# Mutating a nanobody against a Flavobacteriales LytTR-type domain

The target is an HTH LytTR-type domain-containing protein from a Flavobacteriales bacterium, and the sequence here may be just one domain of it. The site lies mainly toward its C-terminus, where a β-strand runs near a helix and the end of the chain.

Target sequence: MPEQANKLEQKPQAMRTDTNGGNKERILIKANYQLVPVNLDEILFIKALSDYVIIKTTTGKYITLSTMKDMVSSLPENVFVRSHRSFIVNLDKVSAVKGSTIEIRDSEMRFSVPIGRAYKKDFKASLNAA

Starting nanobody (VHH): QVQLVESGGGLVQAGGSLRLSCAASGFTDPVWRMEWYRQAPGKEREGVASIRAKGHGTRYADSVKGRFTISRDNAKNTVYLQMNSLKPEDTAVYYCNVIVLVGGDYTKTYWGQGTQVTVSA

Modelled complex:
């Protein structure tokens, strides 16, 4: 039997942008001891929680062990942008940006996500590029 | 000063097509996003489609995916909504909005007056 050096280094990849309404883009995350697919277009924002991140979606939330760095690098950079030490936002869900606050739309619900001082320049550049 | 001129609405039979246009002018700030919303009588206004000013990021309500296509002409600062396979439930006033980035720091939203779309059986 091979050394069973399992190829677990393949973390879930951010899927391609859905250009034709074909396959939805998804990321596989480890939650509750199993791999769970999460549709990227359902993610509103991602928040740090100690050694975990909370992935807030239109249908609920998922909690997975990850750094913010690893999480943001696994997602499409033209869509998911880090706004704060503790937040990643989905630019497609942003309804307004005012001062250091991002408003995020989820049907009839609104969420507010901060822009951290150290992140403001890069976030502003991402807004202008979007 | 700022103007949003919507056109292309009207009466059409089920299964037909319409193309809405929204021409935006008078802005001194760069456009970030253009969107279409609709509101049927007695219902809440709902998002229909959205397009980012740069790149090709588009988003659609589930109810219109595969039938409606949003596009824009960057030179004319105009957004279009191609509506195919229209159904009576698509009957609504369709509103355009334009979202600009002020100083690259915050967004400001401008709304059009709306154009009526009526789909008859």
């Amino acid at each position: 039997m091979p050394e069973q050096a399992n190829k677990l280094e393949q973390k879930p990849q951010a899927m391609r942008t859905d250009t034709n309404g074909g396959n939805k883009e998804r990321i596989l995350i480890k939650a509750n001891y199993q791999l769970v697919p999460v549709n990227l277009d359902e993610i509103l924002f991602i928040k740090a929680l100690s050694d975990y991140v909370i992935i807030k979606t239109t249908t609920g939330k998922y909690i997975t062990l990850s750094t913010m760095k690893d999480m943001v690098s696994s997602l499409p950079e033209n869509v998911f942008v880090r706004s704060h030490r503790s937040f990643i936002v989905n630019l497609d869900k942003v309804s307004a940006v005012k001062g250091s606050t991002i408003e995020i739309r989820d049907s009839e619900m609104r969420f507010s996500v901060p822009i951290g001082r150290a992140y403001k320049k890069d976030f502003k550049a991402s807004l202008n590029a979007a | 000063q700022v103007q949003l001129v919507e056109s292309g609405g009207g009466l059409v039979q089920a299964g037909g097509s319409l193309r809405l246009s929204c021409a935006a002018s008078g802005f001194t700030d760069p456009v970030w996003r253009m969107e279409w919303y609709r509101q049927a009588p007695g219902k809440e206004r709902e998002g229909v489609a959205s397009i980012r000013a740069k790149g090709h990021g588009t988003r659609y309500a589930d109810s219109v995916k595969g039938r409606f296509t949003i596009s824009r002409d960057n030179a004319k600062n105009t957004v279009y909504l191609q509506m195919n396979s229209l159904k009576p439930e698509d009957t609504a006033v369709y509103y355009c909005n334009v979202i600009v980035l002020v100083g690259g720091d915050y967004t400001k939203t401008y709304w059009g007056q709306g154009t009526q779309v009526t789909v008859s059986a």

Numbering is sequential along each chain, with no antibody scheme applied. All structures and binding effects here are computed, and would need experiments to confirm them.

At the start, the nanobody's CDR3 lies along the target strand at V97 and K98 and reaches the helix at K124, L127 and N128. CDR1 meets target L91, V94 and L127, while CDR2 faces N78, D92 and the terminal A130. Each step is compared with the parent sequence, the best design up to that point.

## Step 1: G104→L and Y106→R

With G104→L and Y106→R in CDR3, predicted binding is much weaker, so the parent sequence stays. Binder G104 originally grazes target K124 and N128, and Y106 rests against target K98. The variant cannot be placed reliably, leaving no new contacts to read. Leucine may crowd the helix, or arginine may be repelled by K98.

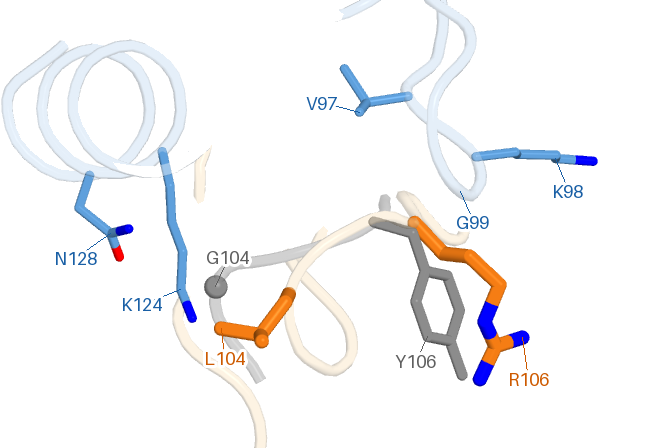
G104→L and Y106→R laid onto the parent's pose near target K98, K124 and N128, with old side chains gray, new ones orange and target residues blue. The close-ups each come from a single predicted structure, whose polar contacts are dashed; the text counts only contacts that most of the models share.

## Step 2: I99→F and D105→L

Changing CDR3 by I99→F and D105→L makes predicted binding much stronger, and both mutations are carried forward. Binder D105 forms a salt bridge with target K124. Leucine gives that up, settles against target K120, F123 and K124, and makes a backbone hydrogen bond with target G99. Lysine has a long hydrocarbon stem, so two lysines and a phenylalanine can offer a fairly nonpolar surface.

Binder F99 only brushes target S95, where isoleucine has no consistent contact. The contacts point to leucine, though this pair alone cannot assign the credit.

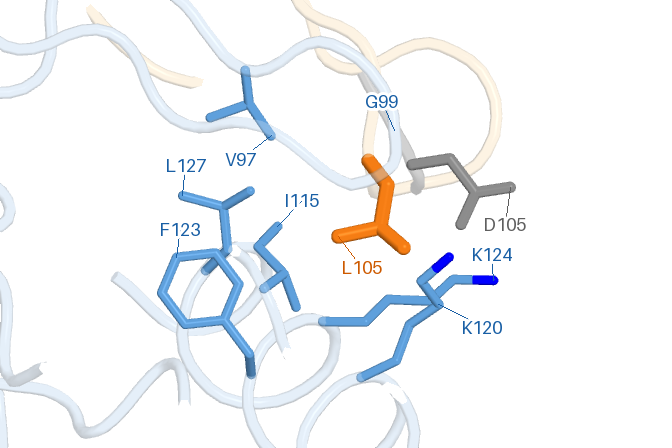
D105→L among target V97, G99, K120, F123 and K124.

## Step 3: R52→Y and K108→E

R52→Y in CDR2 and K108→E in CDR3 give stronger predicted binding, and this becomes the parent sequence. Binder R52 has a salt bridge with target D92 and a hydrogen bond to the N78 backbone. Tyrosine instead hydrogen-bonds to D92 and to the L91 and D92 backbone, while staying against A130.

Binder H56 takes over the bond to N78, and binder K54 and G55 gain backbone bonds with A130, although L105 loses its bond to target G99. Tyrosine plausibly lets CDR2 sit closer to the target's terminus. Binder position 108 has no lasting contact either way, but an effect of its reversed charge cannot be excluded.

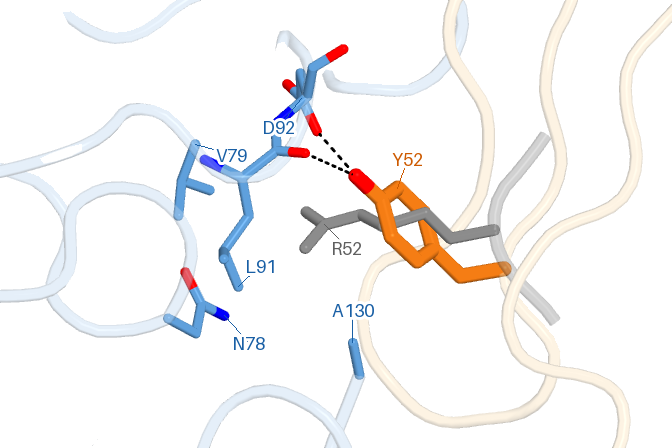
R52→Y beside target N78, L91, D92 and A130.

## Step 4: L105→D

Restoring aspartate in CDR3 with L105→D leaves predicted binding far weaker, and leucine is kept. The salt bridge to target K124 returns, but contacts with target V97, K120 and F123 disappear, as do the backbone bonds from binder G55 and H56 to A130. This single mutation isolates the preference for leucine, probably because covering nonpolar surface is worth more here than an exposed ion pair.

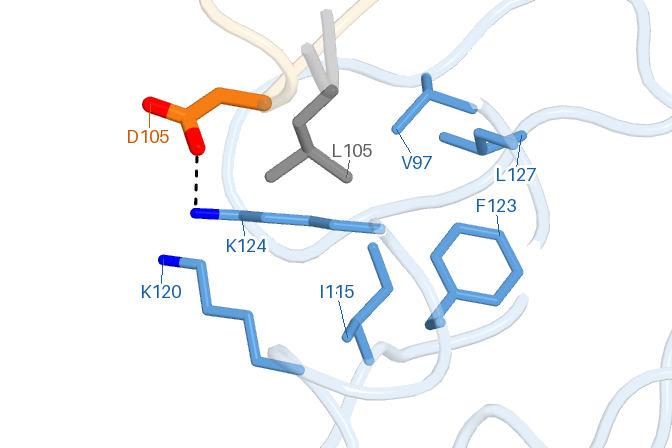
L105→D among target V97, K120, F123 and K124.

## Step 5: L101→Y and L105→I

Predicted binding weakens sharply when CDR3 takes L101→Y and L105→I, and neither is retained. In the parent sequence, binder L101 lies against target L127 and N128, with L105 between the strand and helix. No dependable arrangement emerges for the variant. Tyrosine may be too large for the space beside L127, though the two mutations are not separated here.

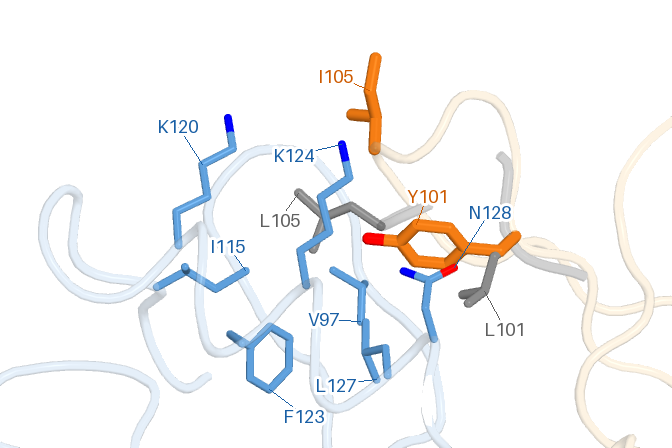
L101→Y and L105→I laid onto the parent's pose near target V97, F123, L127 and N128.

## Step 6: G104→T and T107→D

The CDR3 pair G104→T and T107→D also has much weaker predicted binding and is dropped. Binder G104 hydrogen-bonds through its backbone to target N128, while T107 touches target A96 and V97 and bonds to the V97 backbone. The variant's position is too uncertain to interpret. A branched residue could strain a turn suited to glycine, and aspartate would put a charge against nonpolar side chains.

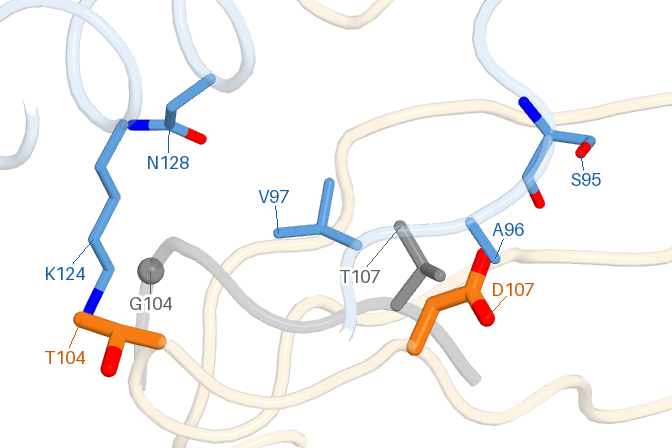
G104→T and T107→D near target A96, V97, K124 and N128.

## Step 7: K54→L and Y106→Q

Combining K54→L in CDR2 with Y106→Q in CDR3 weakens predicted binding greatly, so the parent sequence stands. Binder K54 hydrogen-bonds to the backbone of target N128 and lies along A129 and A130, while Y106 covers target V97 through G99. The variant finds no convincing placement. Leucine has no side-chain hydrogen-bond donor, which may matter, but glutamine could also contribute.

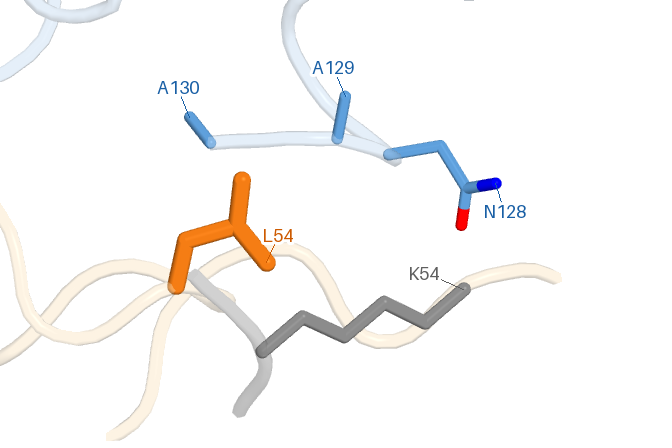
K54→L beside target N128, A129 and A130.

## Step 8: D29→S

D29→S in CDR1 leaves predicted binding about the same and is not adopted. Neither side chain consistently reaches the target. Some hydrogen bonds shift elsewhere, including the return of the one between binder L105 and target G99, with no evident net effect.

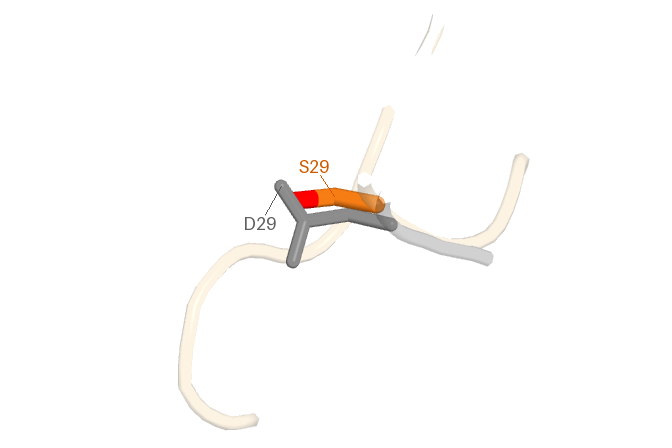
D29→S, with no target residue close enough to be drawn.

## Step 9: F99→Y and L101→Y

With F99→Y and L101→Y in CDR3, predicted binding is far weaker, and the pair is set aside. Binder F99 sits against target S95 and L101 against L127 and N128, but the variant cannot be positioned with confidence. Both variants carrying Y101 behave this way, suggesting crowding near the helix, although neither tests it alone.

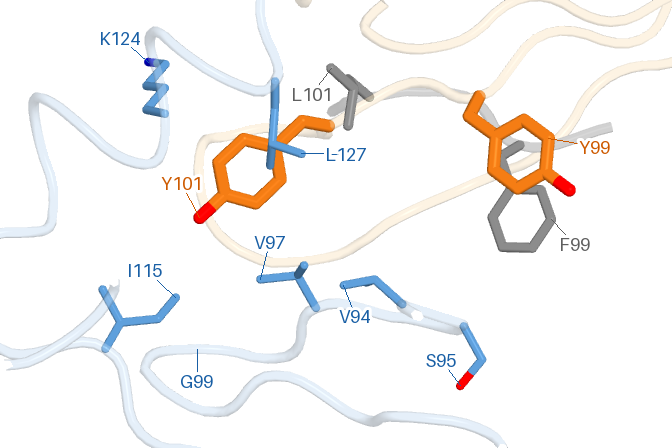
F99→Y and L101→Y near target V94, S95, V97 and L127.

## Step 10: K54→S and T107→W

Much weaker predicted binding follows K54→S in CDR2 and T107→W in CDR3, and the parent sequence is unchanged. Again the variant has no trustworthy placement. Serine is probably too short to reproduce lysine's reach to target N128, and tryptophan may be too bulky to let CDR3 pair with the target backbone at V97. Either could account for the loss.

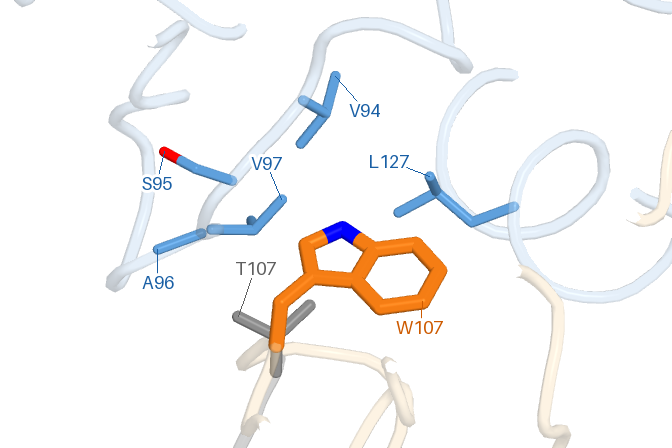
T107→W beside target S95, A96, V97 and L127.

## Step 11: F99→I

F99→I restores the starting residue in CDR3, and predicted binding is stronger, making this the new parent sequence. Isoleucine touches target S95 more lightly than phenylalanine does. Binder L105 regains its backbone bond with target G99 and rests against that residue, though it loses contact with V97, and binder G103 and G104 lose their bonds to the helix.

These exchanges do not clearly explain the gain, but the smaller side chain may let the loop sit more comfortably. The result also suggests that leucine drove the improvement in step 2.

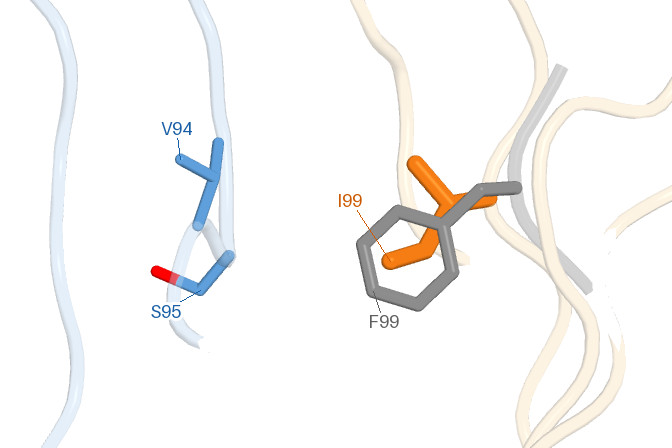
F99→I beside target V94 and S95.

## Step 12: L105→H and Y106→F

L105→H and Y106→F in CDR3 make predicted binding much weaker and are discarded. Histidine keeps contact with target K124 but loses K120 and the backbone bond with G99. Phenylalanine only skims target V97 through G99. A new salt bridge from binder framework K65 to target D41 does not compensate. As with aspartate, a polar side chain at binder position 105 seems to fit poorly, though the lost tyrosine hydroxyl may contribute.

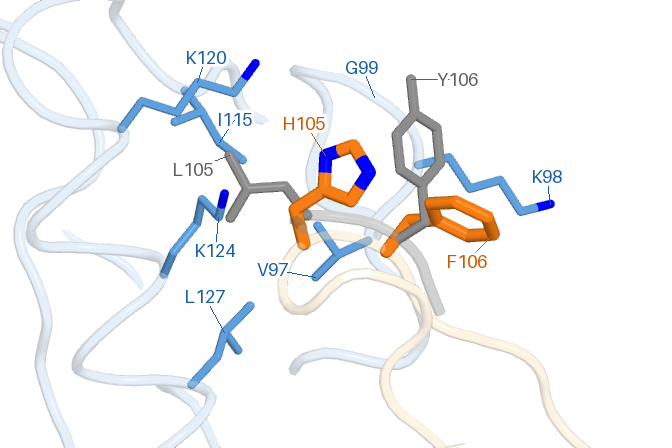
L105→H and Y106→F near target K98, G99, K120 and K124.

## Step 13: Y52→R and L105→D

When Y52→R in CDR2 and L105→D in CDR3 restore the starting residues, predicted binding is far weaker, and the parent sequence holds. Salt bridges to target D92 and K124 return. However, binder position 105 loses target G99 and K120, while binder W32 and K54 lose contacts at the target's terminus. Given step 4, aspartate could explain much of the drop, so arginine's share is unclear.

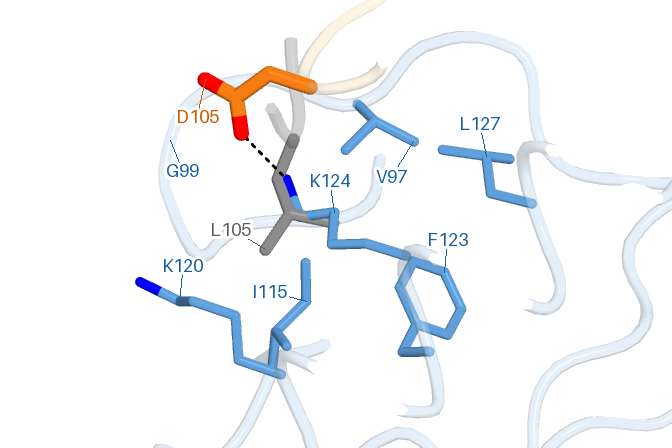
L105→D among target G99, K120, F123 and K124.

## Step 14: K54→Y and Y106→F

Predicted binding is weaker with K54→Y in CDR2 and Y106→F in CDR3, so neither stays. Phenylalanine keeps the contacts with target K98 and G99. Binder Y54 preserves the backbone bond with target A130 but loses A129 and the hydrogen bond to N128. That makes position 54 the likelier cause, without proving it.

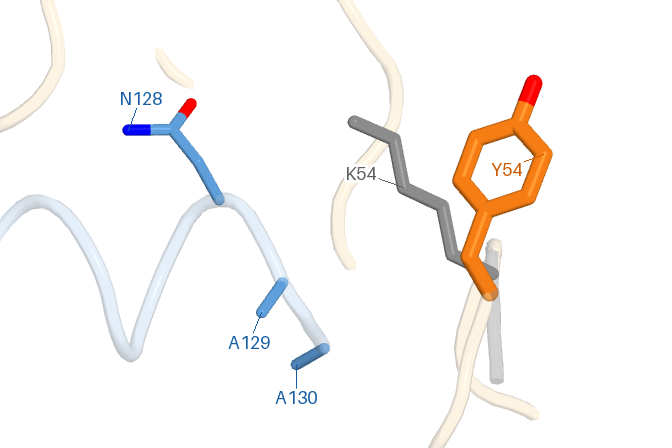
K54→Y beside target N128, A129 and A130.

## Step 15: K54→R

For K54→R in CDR2, predicted binding is essentially unchanged, and lysine stays. Arginine keeps the hydrogen bonds to target N128 and A130, though it no longer nestles against A129 and A130. Together with the leucine, serine and tyrosine variants, this suggests that a long, positive donor suits the exposed carbonyls at the helix end.

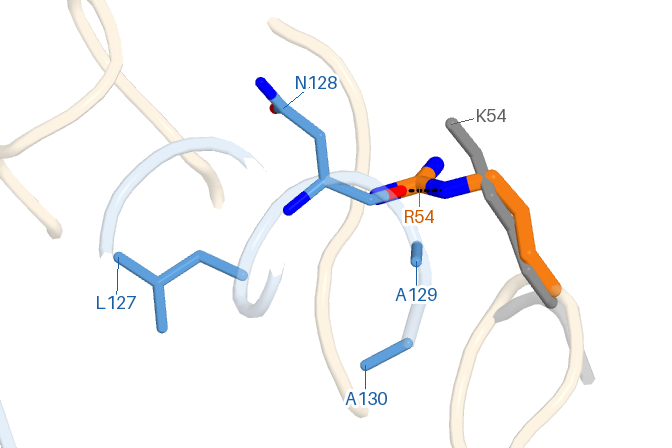
K54→R beside target L127, N128, A129 and A130.

## Step 16: L105→I and Y106→N

L105→I and Y106→N in CDR3 produce little change in predicted binding, and the parent sequence is retained. Isoleucine still meets target K120 and K124 but loses G99. Asparagine trades the ring contacts for a hydrogen bond to the G99 backbone, and binder G103 and G104 regain their bonds to the helix. Position 106 therefore need not be aromatic, at least in this pairing, and tolerance of I105 casts further suspicion on Y101 in step 5.

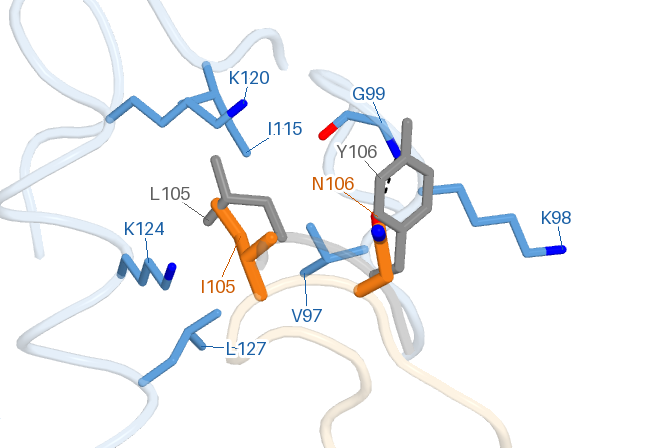
L105→I and Y106→N near target K98, G99, K120 and K124.

## Step 17: Y52→R and Y106→W

Y52→R in CDR2 with Y106→W in CDR3 yields weaker predicted binding and is not kept. Tryptophan preserves the contacts with target K98 and G99. Arginine recovers its salt bridge to target D92, but binder K54 and G55 lose their backbone bonds with A130. This mirrors step 3 and supports the idea that tyrosine helps seat CDR2, although tryptophan's effect is not isolated.

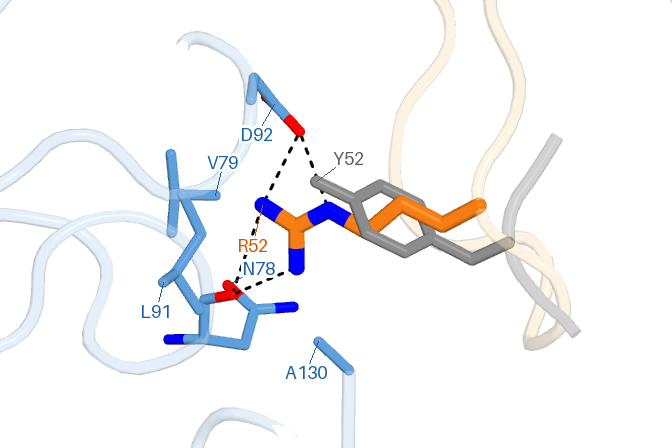
Y52→R beside target N78, L91, D92 and A130.

## The resulting design

The best design comes from step 11 and differs from the start by R52→Y, D105→L and K108→E. Its predicted binding is much stronger than the starting nanobody's, and its interface is modelled with confidence.

Final sequence: QVQLVESGGGLVQAGGSLRLSCAASGFTDPVWRMEWYRQAPGKEREGVASIYAKGHGTRYADSVKGRFTISRDNAKNTVYLQMNSLKPEDTAVYYCNVIVLVGGLYTETYWGQGTQVTVSA

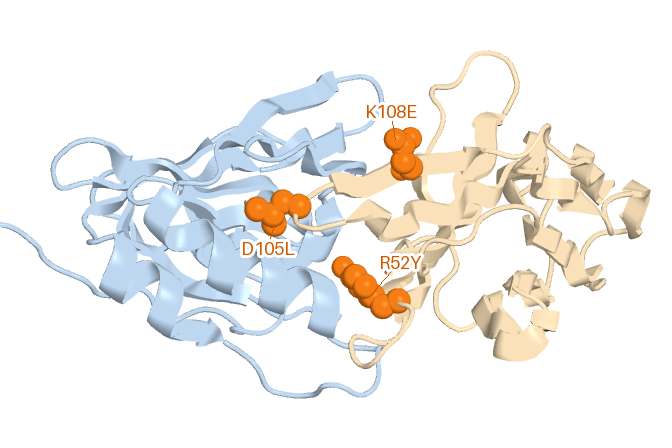
The whole final complex, with the target pale blue, the binder pale orange and side chains that differ from the start as orange spheres.

## What this target wants from a binder

The predictions most clearly favor an aliphatic side chain at binder position 105, against the stems of target K120 and K124. Leucine suits it, and isoleucine is tolerated alongside N106. Aspartate is disfavored despite its salt bridge, and histidine probably is too.

Elsewhere in CDR3, they favor isoleucine over phenylalanine at binder position 99. Paired mutations suggest keeping L101 against target L127, glycine at 104, and T107 paired with target V97, and avoiding extra bulk or charge at those positions. Binder Y106 covers target K98 and G99, and no replacement tried improves on it.

In CDR2, the predictions lean toward tyrosine at 52 facing target D92, and lysine or arginine at 54 reaching N128, with the loop's backbone bonded to A130. Binder W32 and R33 in CDR1 contact the target around L91, V94 and L127, but were never varied. Overall, the modelled interface favors snug nonpolar contact and hydrogen bonds to the target backbone over salt bridges that displace them.